Designing a minibinder for a nickel-type superoxide dismutase maturation protease

The target is the nickel-type superoxide dismutase maturation protease from Actinomycetes, possibly one domain of it: MKLRTSGFSRAKVEGLSMIPTLAPDETVLIRWGSQVCIGQVVVALRPDRPESLIVKRLIRGTDQGWWLEGDNPGASDDSRTFGPVPSQCIVGRVVLRLSRKGIHRIA

The starting minibinder is: EEKSKFSVRQVSPDETIYTIEEDNERLEITVKGGKVYVEKTDKDGKISSVSFDSYEEFINNQGKFFEQ

A model of the two together, with the target as the first chain:
Amino acid sequence: MKLRTSGFSRAKVEGLSMIPTLAPDETVLIRWGSQVCIGQVVVALRPDRPESLIVKRLIRGTDQGWWLEGDNPGASDDSRTFGPVPSQCIVGRVVLRLSRKGIHRIA
Amino acid sequence: EEKSKFSVRQVSPDETIYTIEEDNERLEITVKGGKVYVEKTDKDGKISSVSFDSYEEFINNQGKFFEQ
């Protein structure tokens, strides 16, 4: 399936891996595109299962790609398990939380 | 390096406008009177819009690719 390469989408982010940054099943606004910076919460294709999308924080660069970690290490399957993520697997970033309490920038 | 601009403007106690703009694309989300209005301007300058009857509908109605 071809993903969007630009624009914005709302999406529900499932799971616990980004607590406390995102609540379980929180709705977010995604900005599609591969341009990302260290510290951002990014959307990526999981390299060992490229049909699966993940949402993790971009921690650092490596010569093999980006090192991604969930903000909740006890519930996150991320680069600590599957290694760095190639830059072509980065498809977007989370820019806003669309929570019941209102709309907030992602921390 | 300045990649995106995010702003919040509270026009009144009942109207708040959230704007995010990056790479000549713009999204404006207006929360007013319990309703939500979304205006998108794409890279070509084409404008599209959608509205939601409530904030709850806006945050829960994500008819998007994740719902495959």
């Amino acid at each position: 399936m071809k993903l969007r390469t630009s624009g914005f989408s709302r999406a529900k982010v499932e799971g616990l891996s980004m607590i406390p940054t995102l609540a379980p099943d929180e709705t977010v606004l995604i900005r599609w595109g591969s341009q990302v910076c260290i510290g951002q919460v990014v959307v990526a294709l999981r390299p060992d299962r490229p049909e699966s999308l993940i949402v993790k924080r971009l921690i650092r660069g490596t010569d093999q790609g980006w090192w991604l970690e969930g903000d909740n290490p006890g519930a996150s399957d991320d680069s600590r398990t599957f290694g760095p993520v190639p830059s072509q697997c980065i498809v977007g970033r989370v820019v806003l939380r669309l929570s019941r309490k209102g709309i907030h920038r992602i921390a | 390096e300045e990649k995106s601009k995010f702003s919040v403007r509270q026009v009144s106690p009942d109207e708040t406008i959230y704007t995010i703009e990056e790479d000549n694309e713009r999204l404006e989300i207006t929360v007013k009177g319990g309703k939500v209005y979304v205006e998108k301007t794409d890279k070509d300058g084409k404008i599209s819009s959608v509205s939601f009857d409530s904030y709850e509908e806006f945050i829960n109605n994500q008819g998007k690719f994740f719902e495959q």

All structures and binding outcomes here are computer predictions, not measurements.

1. What do E25K and F52L do to the starting binder? Predicted binding is weaker. In the binder's third strand, E25 forms a salt bridge with target R31 and a hydrogen bond to the G7 backbone; lysine makes neither, and shares the arginine's charge. In the fifth strand, leucine loses F52's contact with target R10. Either loss could matter, and the starting design stays.

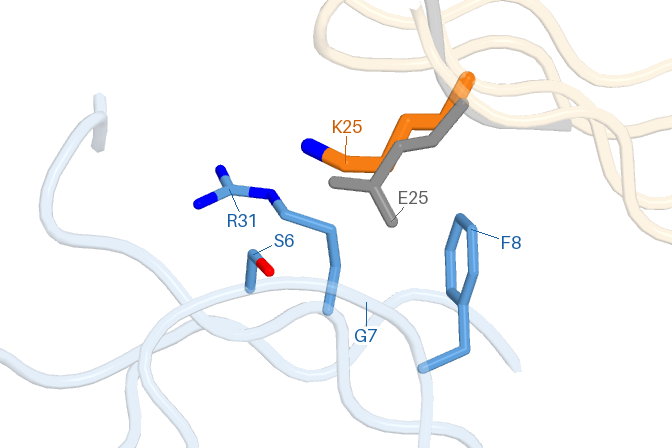
E25K near target S6, G7, F8 and R31, with the old side chain gray, the new one orange and target residues blue. Each close-up shows one of several predicted models, with close polar atoms joined by dashes; the text goes by what most predictions agree on, which may be fewer bonds.

2. How does the starting binder respond to L27F and F58Y? The pair is computed to be strongly unfavorable and is dropped. Originally, third-strand L27 lies against target F8 and L29, and helix residue F58 against target R10 and L98. Both replacements are larger, so crowding is possible, but the variant has no reliable binding position from which to judge.

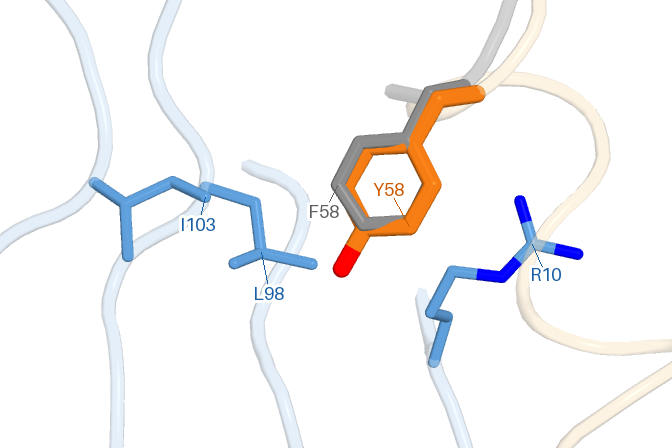
F58Y near target R10, L98 and I103, with the variant laid onto the earlier pose.

3. What happens with K40F and Q68L? Predicted binding is stronger, making this the best design so far. Fourth-strand K40 sat near the like-charged target R4, whereas phenylalanine rests against target G7 and F8. At the binder's C-terminus, Q68 had no consistent contact; leucine meets target V13, E14 and V55 and forms a backbone hydrogen bond with E14. Both add nonpolar contact, which plausibly helps, though their shares cannot be separated.

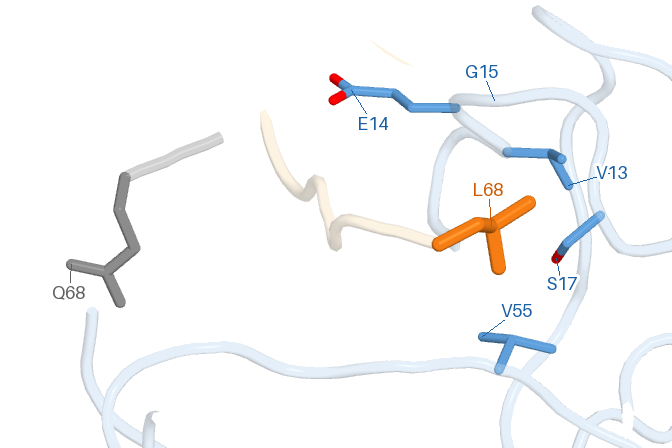
Q68L near target V13, E14 and V55, with the old binder laid onto the new pose.

4. How do I59M and L68S compare with the best design so far? They are computed to be unfavorable and are not kept. In the helix, methionine preserves I59's contacts with target T27, L98, S99 and R100. Small, polar serine gives up all of L68's contacts, and the binder shifts on the target. That makes L68S the likelier cause.

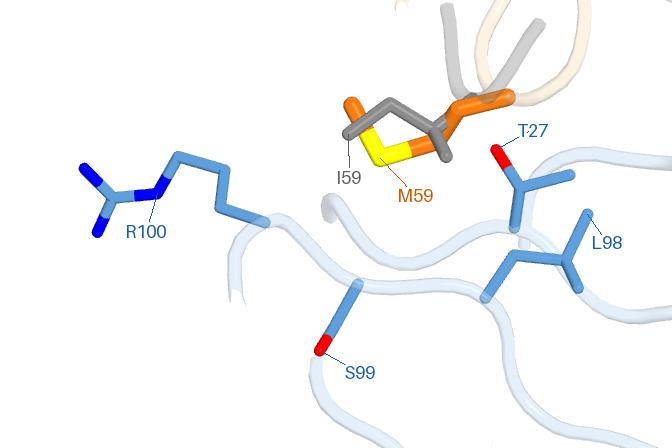
I59M near target T27, L98, S99 and R100.

5. What is the effect of F40L and Y55I? Predicted binding weakens, so both are set aside. Leucine at 40 still reaches target F8 but not G7. Helix residue Y55 lies against target S99 and I103 and hydrogen-bonds to the backbone of S99 and G102. Isoleucine is shorter, has no hydroxyl to make such bonds, and only grazes that loop.

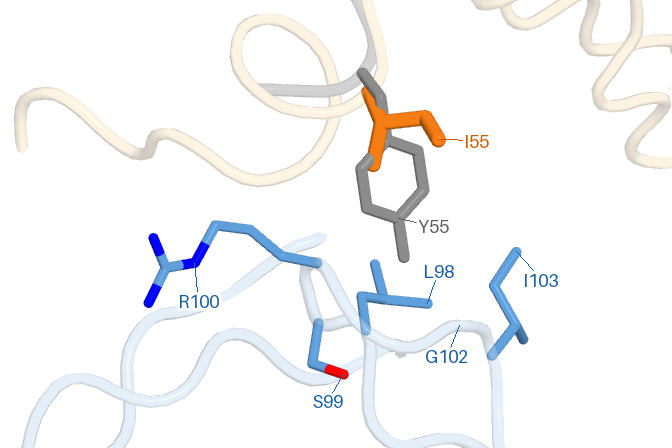
Y55I near target S99, R100, G102 and I103.

6. Where do E22A and I59S lead? Predicted binding is much weaker, and neither is retained. Second-strand E22 forms salt bridges with target R31 and R93, which uncharged alanine cannot do. Serine at 59 keeps the backbone hydrogen bond to target T27 but loses the packing against L98, S99 and R100. Losing a charge pairing and a nonpolar contact together may explain the size of the drop.

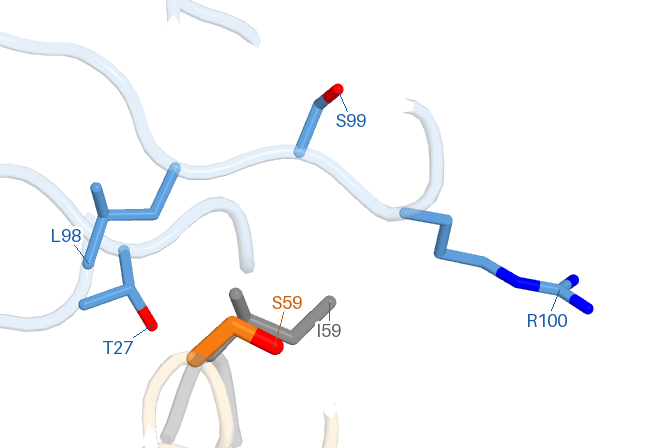
I59S near target T27, L98, S99 and R100.

7. What comes of E2D and F65W? The pair is computed to be about neutral, and the best design so far stands. Near the binder's N-terminus, the shorter aspartate loses E2's salt bridge with target R105. In the loop before the last strand, tryptophan contacts target A11, where F65 hardly met the target. These changes may cancel, or both may be minor.

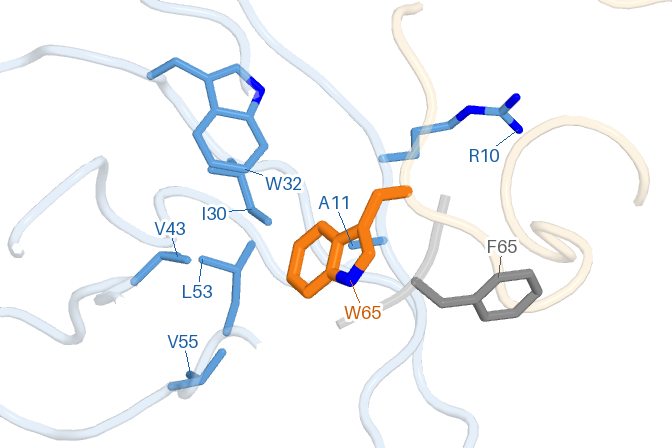
F65W near target R10, A11, I30 and W32.

8. How do E22Q and F52Y fare? They are computed to be unfavorable and are discarded. Glutamine has glutamate's size without its charge, leaving a hydrogen bond to target R93 in place of the salt bridges with R31 and R93. Tyrosine at 52 keeps the contact with target R10 and adds a hydrogen bond to it. The missing charge therefore seems the more probable cause.

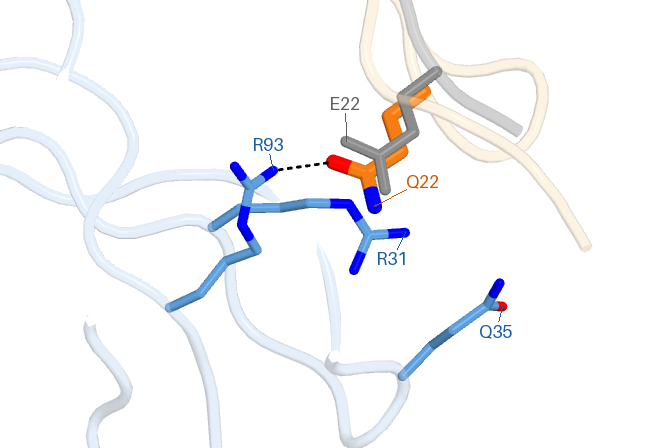
E22Q near target R31, Q35 and R93.

9. What do E2H and F66R change? Predicted binding stays about the same, and neither is adopted. Histidine loses the salt bridge with target R105, again without a clear overall cost. In the last strand, arginine trades F66's contact with target A11 for a backbone hydrogen bond with R10, while bringing like charges together. The new bond may offset the drawbacks.

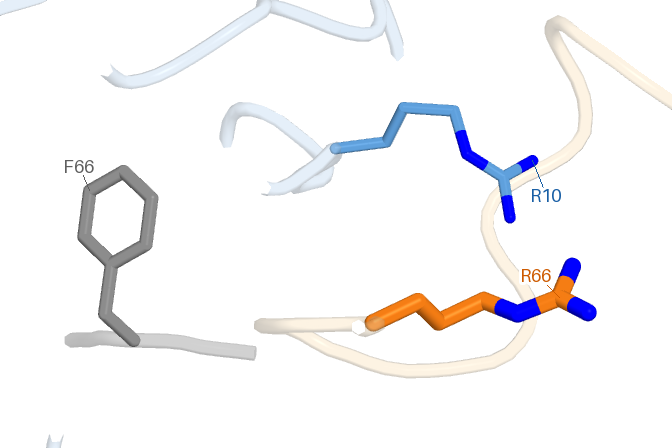
F66R near target R10, with the old binder laid onto the new pose.

10. What follows from F52G and F58L? Predicted binding is weaker, so the best design so far is unchanged. Both of the binder's rings lay against target R10. Glycine makes no lasting contact, and leucine keeps L98 and the backbone hydrogen bond to R10 but no longer packs against that arginine. Aromatic faces pair well with arginine, which may explain the loss, though glycine could also loosen the strand.

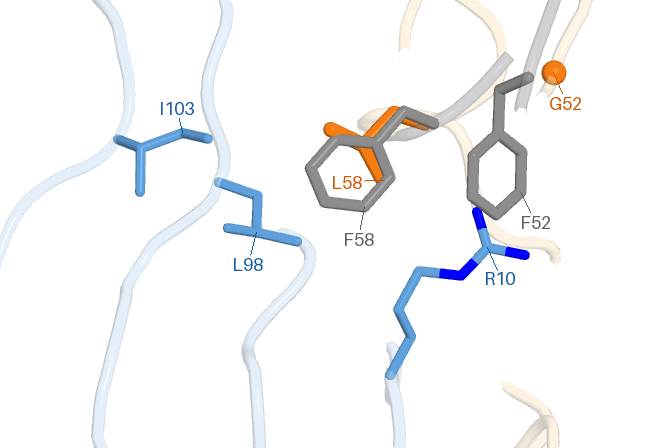
F58L and F52G near target R10, L98 and I103.

11. How does the design take E22D and E67K? The combination is computed to be favorable and is carried forward. Aspartate retains the salt bridges with target R31 and R93, and a backbone hydrogen bond to R31 appears, although binder D23 loses its bridge to R31. In the last strand, lysine settles against target E14, which E67 only brushed. Removing a negative charge beside that glutamate plausibly helps, but neither mutation is tested alone.

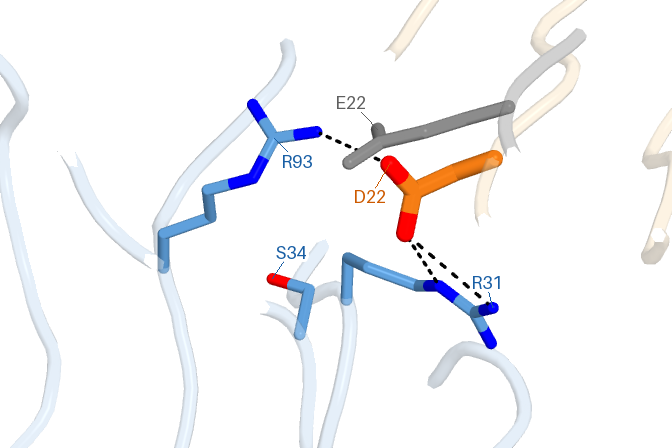
E22D near target R31, S34 and R93.

12. What about L27Q with F58Y? Predicted binding is stronger, and this variant becomes the best design so far. Glutamine keeps the contact with target F8 but loses L29, while tyrosine reproduces F58's contacts with target R10 and L98. The contacts do not explain the gain. Since F58Y is accommodated here, L27F looks the likelier problem in variant 2, although other positions have changed since.

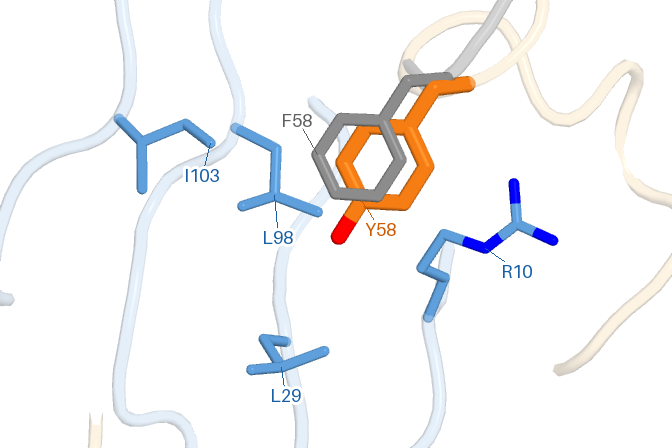
F58Y near target R10, L29, L98 and I103.

13. What results from F6L and Y55L? This pair is computed to be unfavorable and is left behind. In the first strand, leucine keeps F6's contacts with target L96 and R105 but loses I103. Leucine at 55 still meets target R100 and I103 but loses both the packing and the hydrogen bond with S99. Together with variant 5, this suggests that tyrosine's reach and hydroxyl suit this loop.

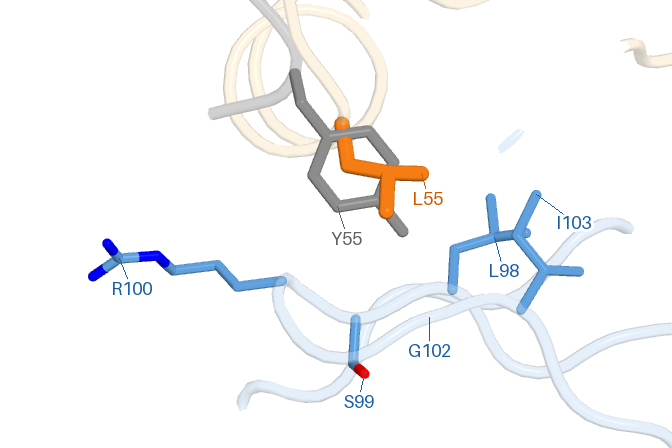
Y55L near target S99, R100, G102 and I103.

14. How do D22E and F65M perform? Predicted binding strengthens, and both are kept. The restored glutamate makes the same contacts with target R31 and R93 as aspartate. Flexible methionine spreads across target R10, A11, K12 and T27, where F65 met only R10. Binder E2 also gains a salt bridge with target R93, and binder S4 gains hydrogen bonds with R105. Methionine's broader fit is a plausible contributor, though it is not isolated.

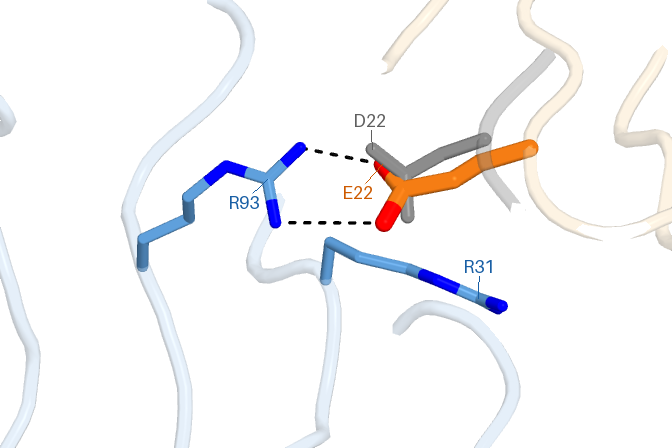
D22E near target R31 and R93.

15. What is the outcome of I59K and L68Y? They are computed to be highly unfavorable and are rejected. By now, L68 nestles among target A11, I30, V43, L53 and V55, with backbone hydrogen bonds to K12 and E14. Tyrosine loses all this and lies against target G15, L16 and S17, perhaps because it is too large for the pocket. Lysine at 59 still touches target L98 but loses R100, whose charge it shares, and the backbone bond to K12. The binder also shifts position.

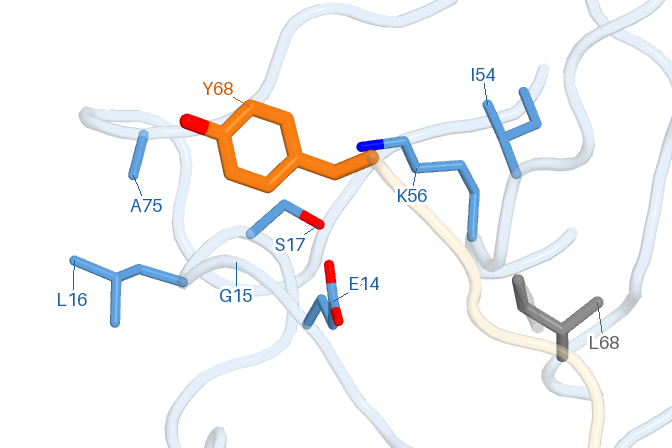
L68Y near target E14, G15, L16 and S17, with the old binder laid onto the new pose.

16. What do I59L and F66N bring? Predicted binding is essentially unchanged, and the best design so far remains. Leucine, similar in size and nonpolar character, preserves I59's contacts and adds target S99. Asparagine loses F66's contacts with target L3, S9 and L53, but keeps A11 and W32 and still hydrogen-bonds to the backbone of R10 and K12. As in variant 9, backbone pairing may count for more here than the ring.

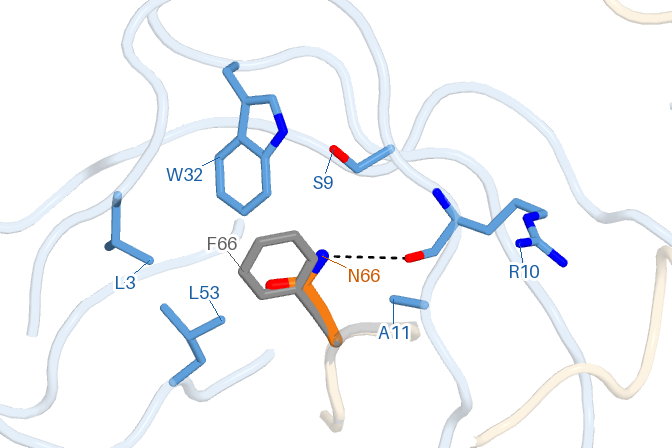
F66N near target S9, R10, A11, W32 and L53.

17. How do Q27Y and E57I turn out? Predicted binding is far weaker, and both are dropped. Q27 rests against target F8, while helix residue E57 only skims target R10. The variant has no dependable binding position, so its contacts cannot be read. Both variants with a ring at 27 behave this way, suggesting limited room there, though E57I may contribute.

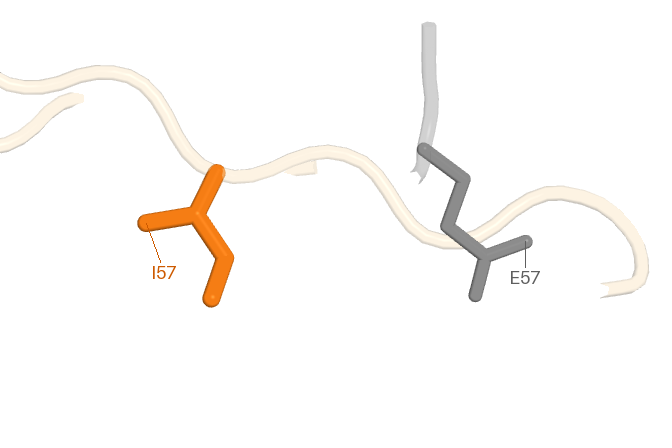
E57I, with the variant laid onto the earlier pose and no target residue close enough to be drawn.

The best design overall is variant 14, which differs from the start by L27Q, K40F, F58Y, F65M, E67K and Q68L. Its predicted binding is much stronger than the starting design's, and its interface is modelled with confidence.

Its sequence is: EEKSKFSVRQVSPDETIYTIEEDNERQEITVKGGKVYVEFTDKDGKISSVSFDSYEEYINNQGKMFKL

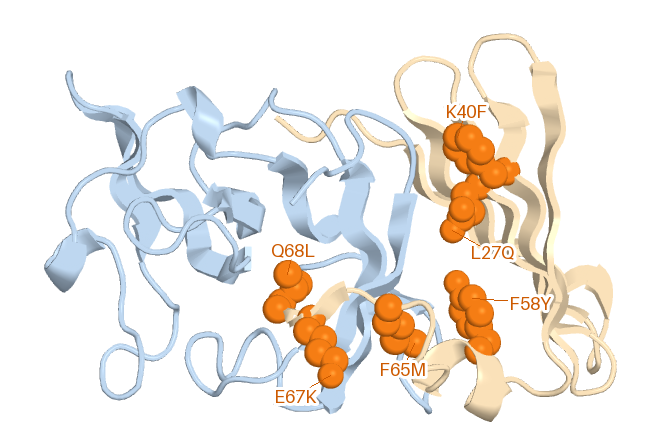
The final complex, with the target pale blue, the binder pale orange and side chains that differ from the start as orange spheres.

What does this target want from a binder? Since mutations came in pairs, single-position preferences are inferences. The predictions favor a last strand that pairs with the target backbone at R10, K12 and E14, ending in leucine at 68 to fill the nonpolar pocket around V43, L53 and V55. Methionine at 65 and lysine at 67 suit this region, while 66 tolerates polar residues.

They also favor acidic binder residues at 22, facing target R31 and R93, and at 25, facing R31. Aromatic rings suit 52 and 58 against target R10, 40 against F8, and 6 against L96 and I103. Beside target L98 to I103, the binder's helix does best with tyrosine at 55 and isoleucine or leucine at 59.

The predictions argue against removing the negative charge at 22 or reversing it at 25, putting a ring at 27, replacing Y55 with an aliphatic residue, and using serine or lysine at 59 or serine or tyrosine at 68.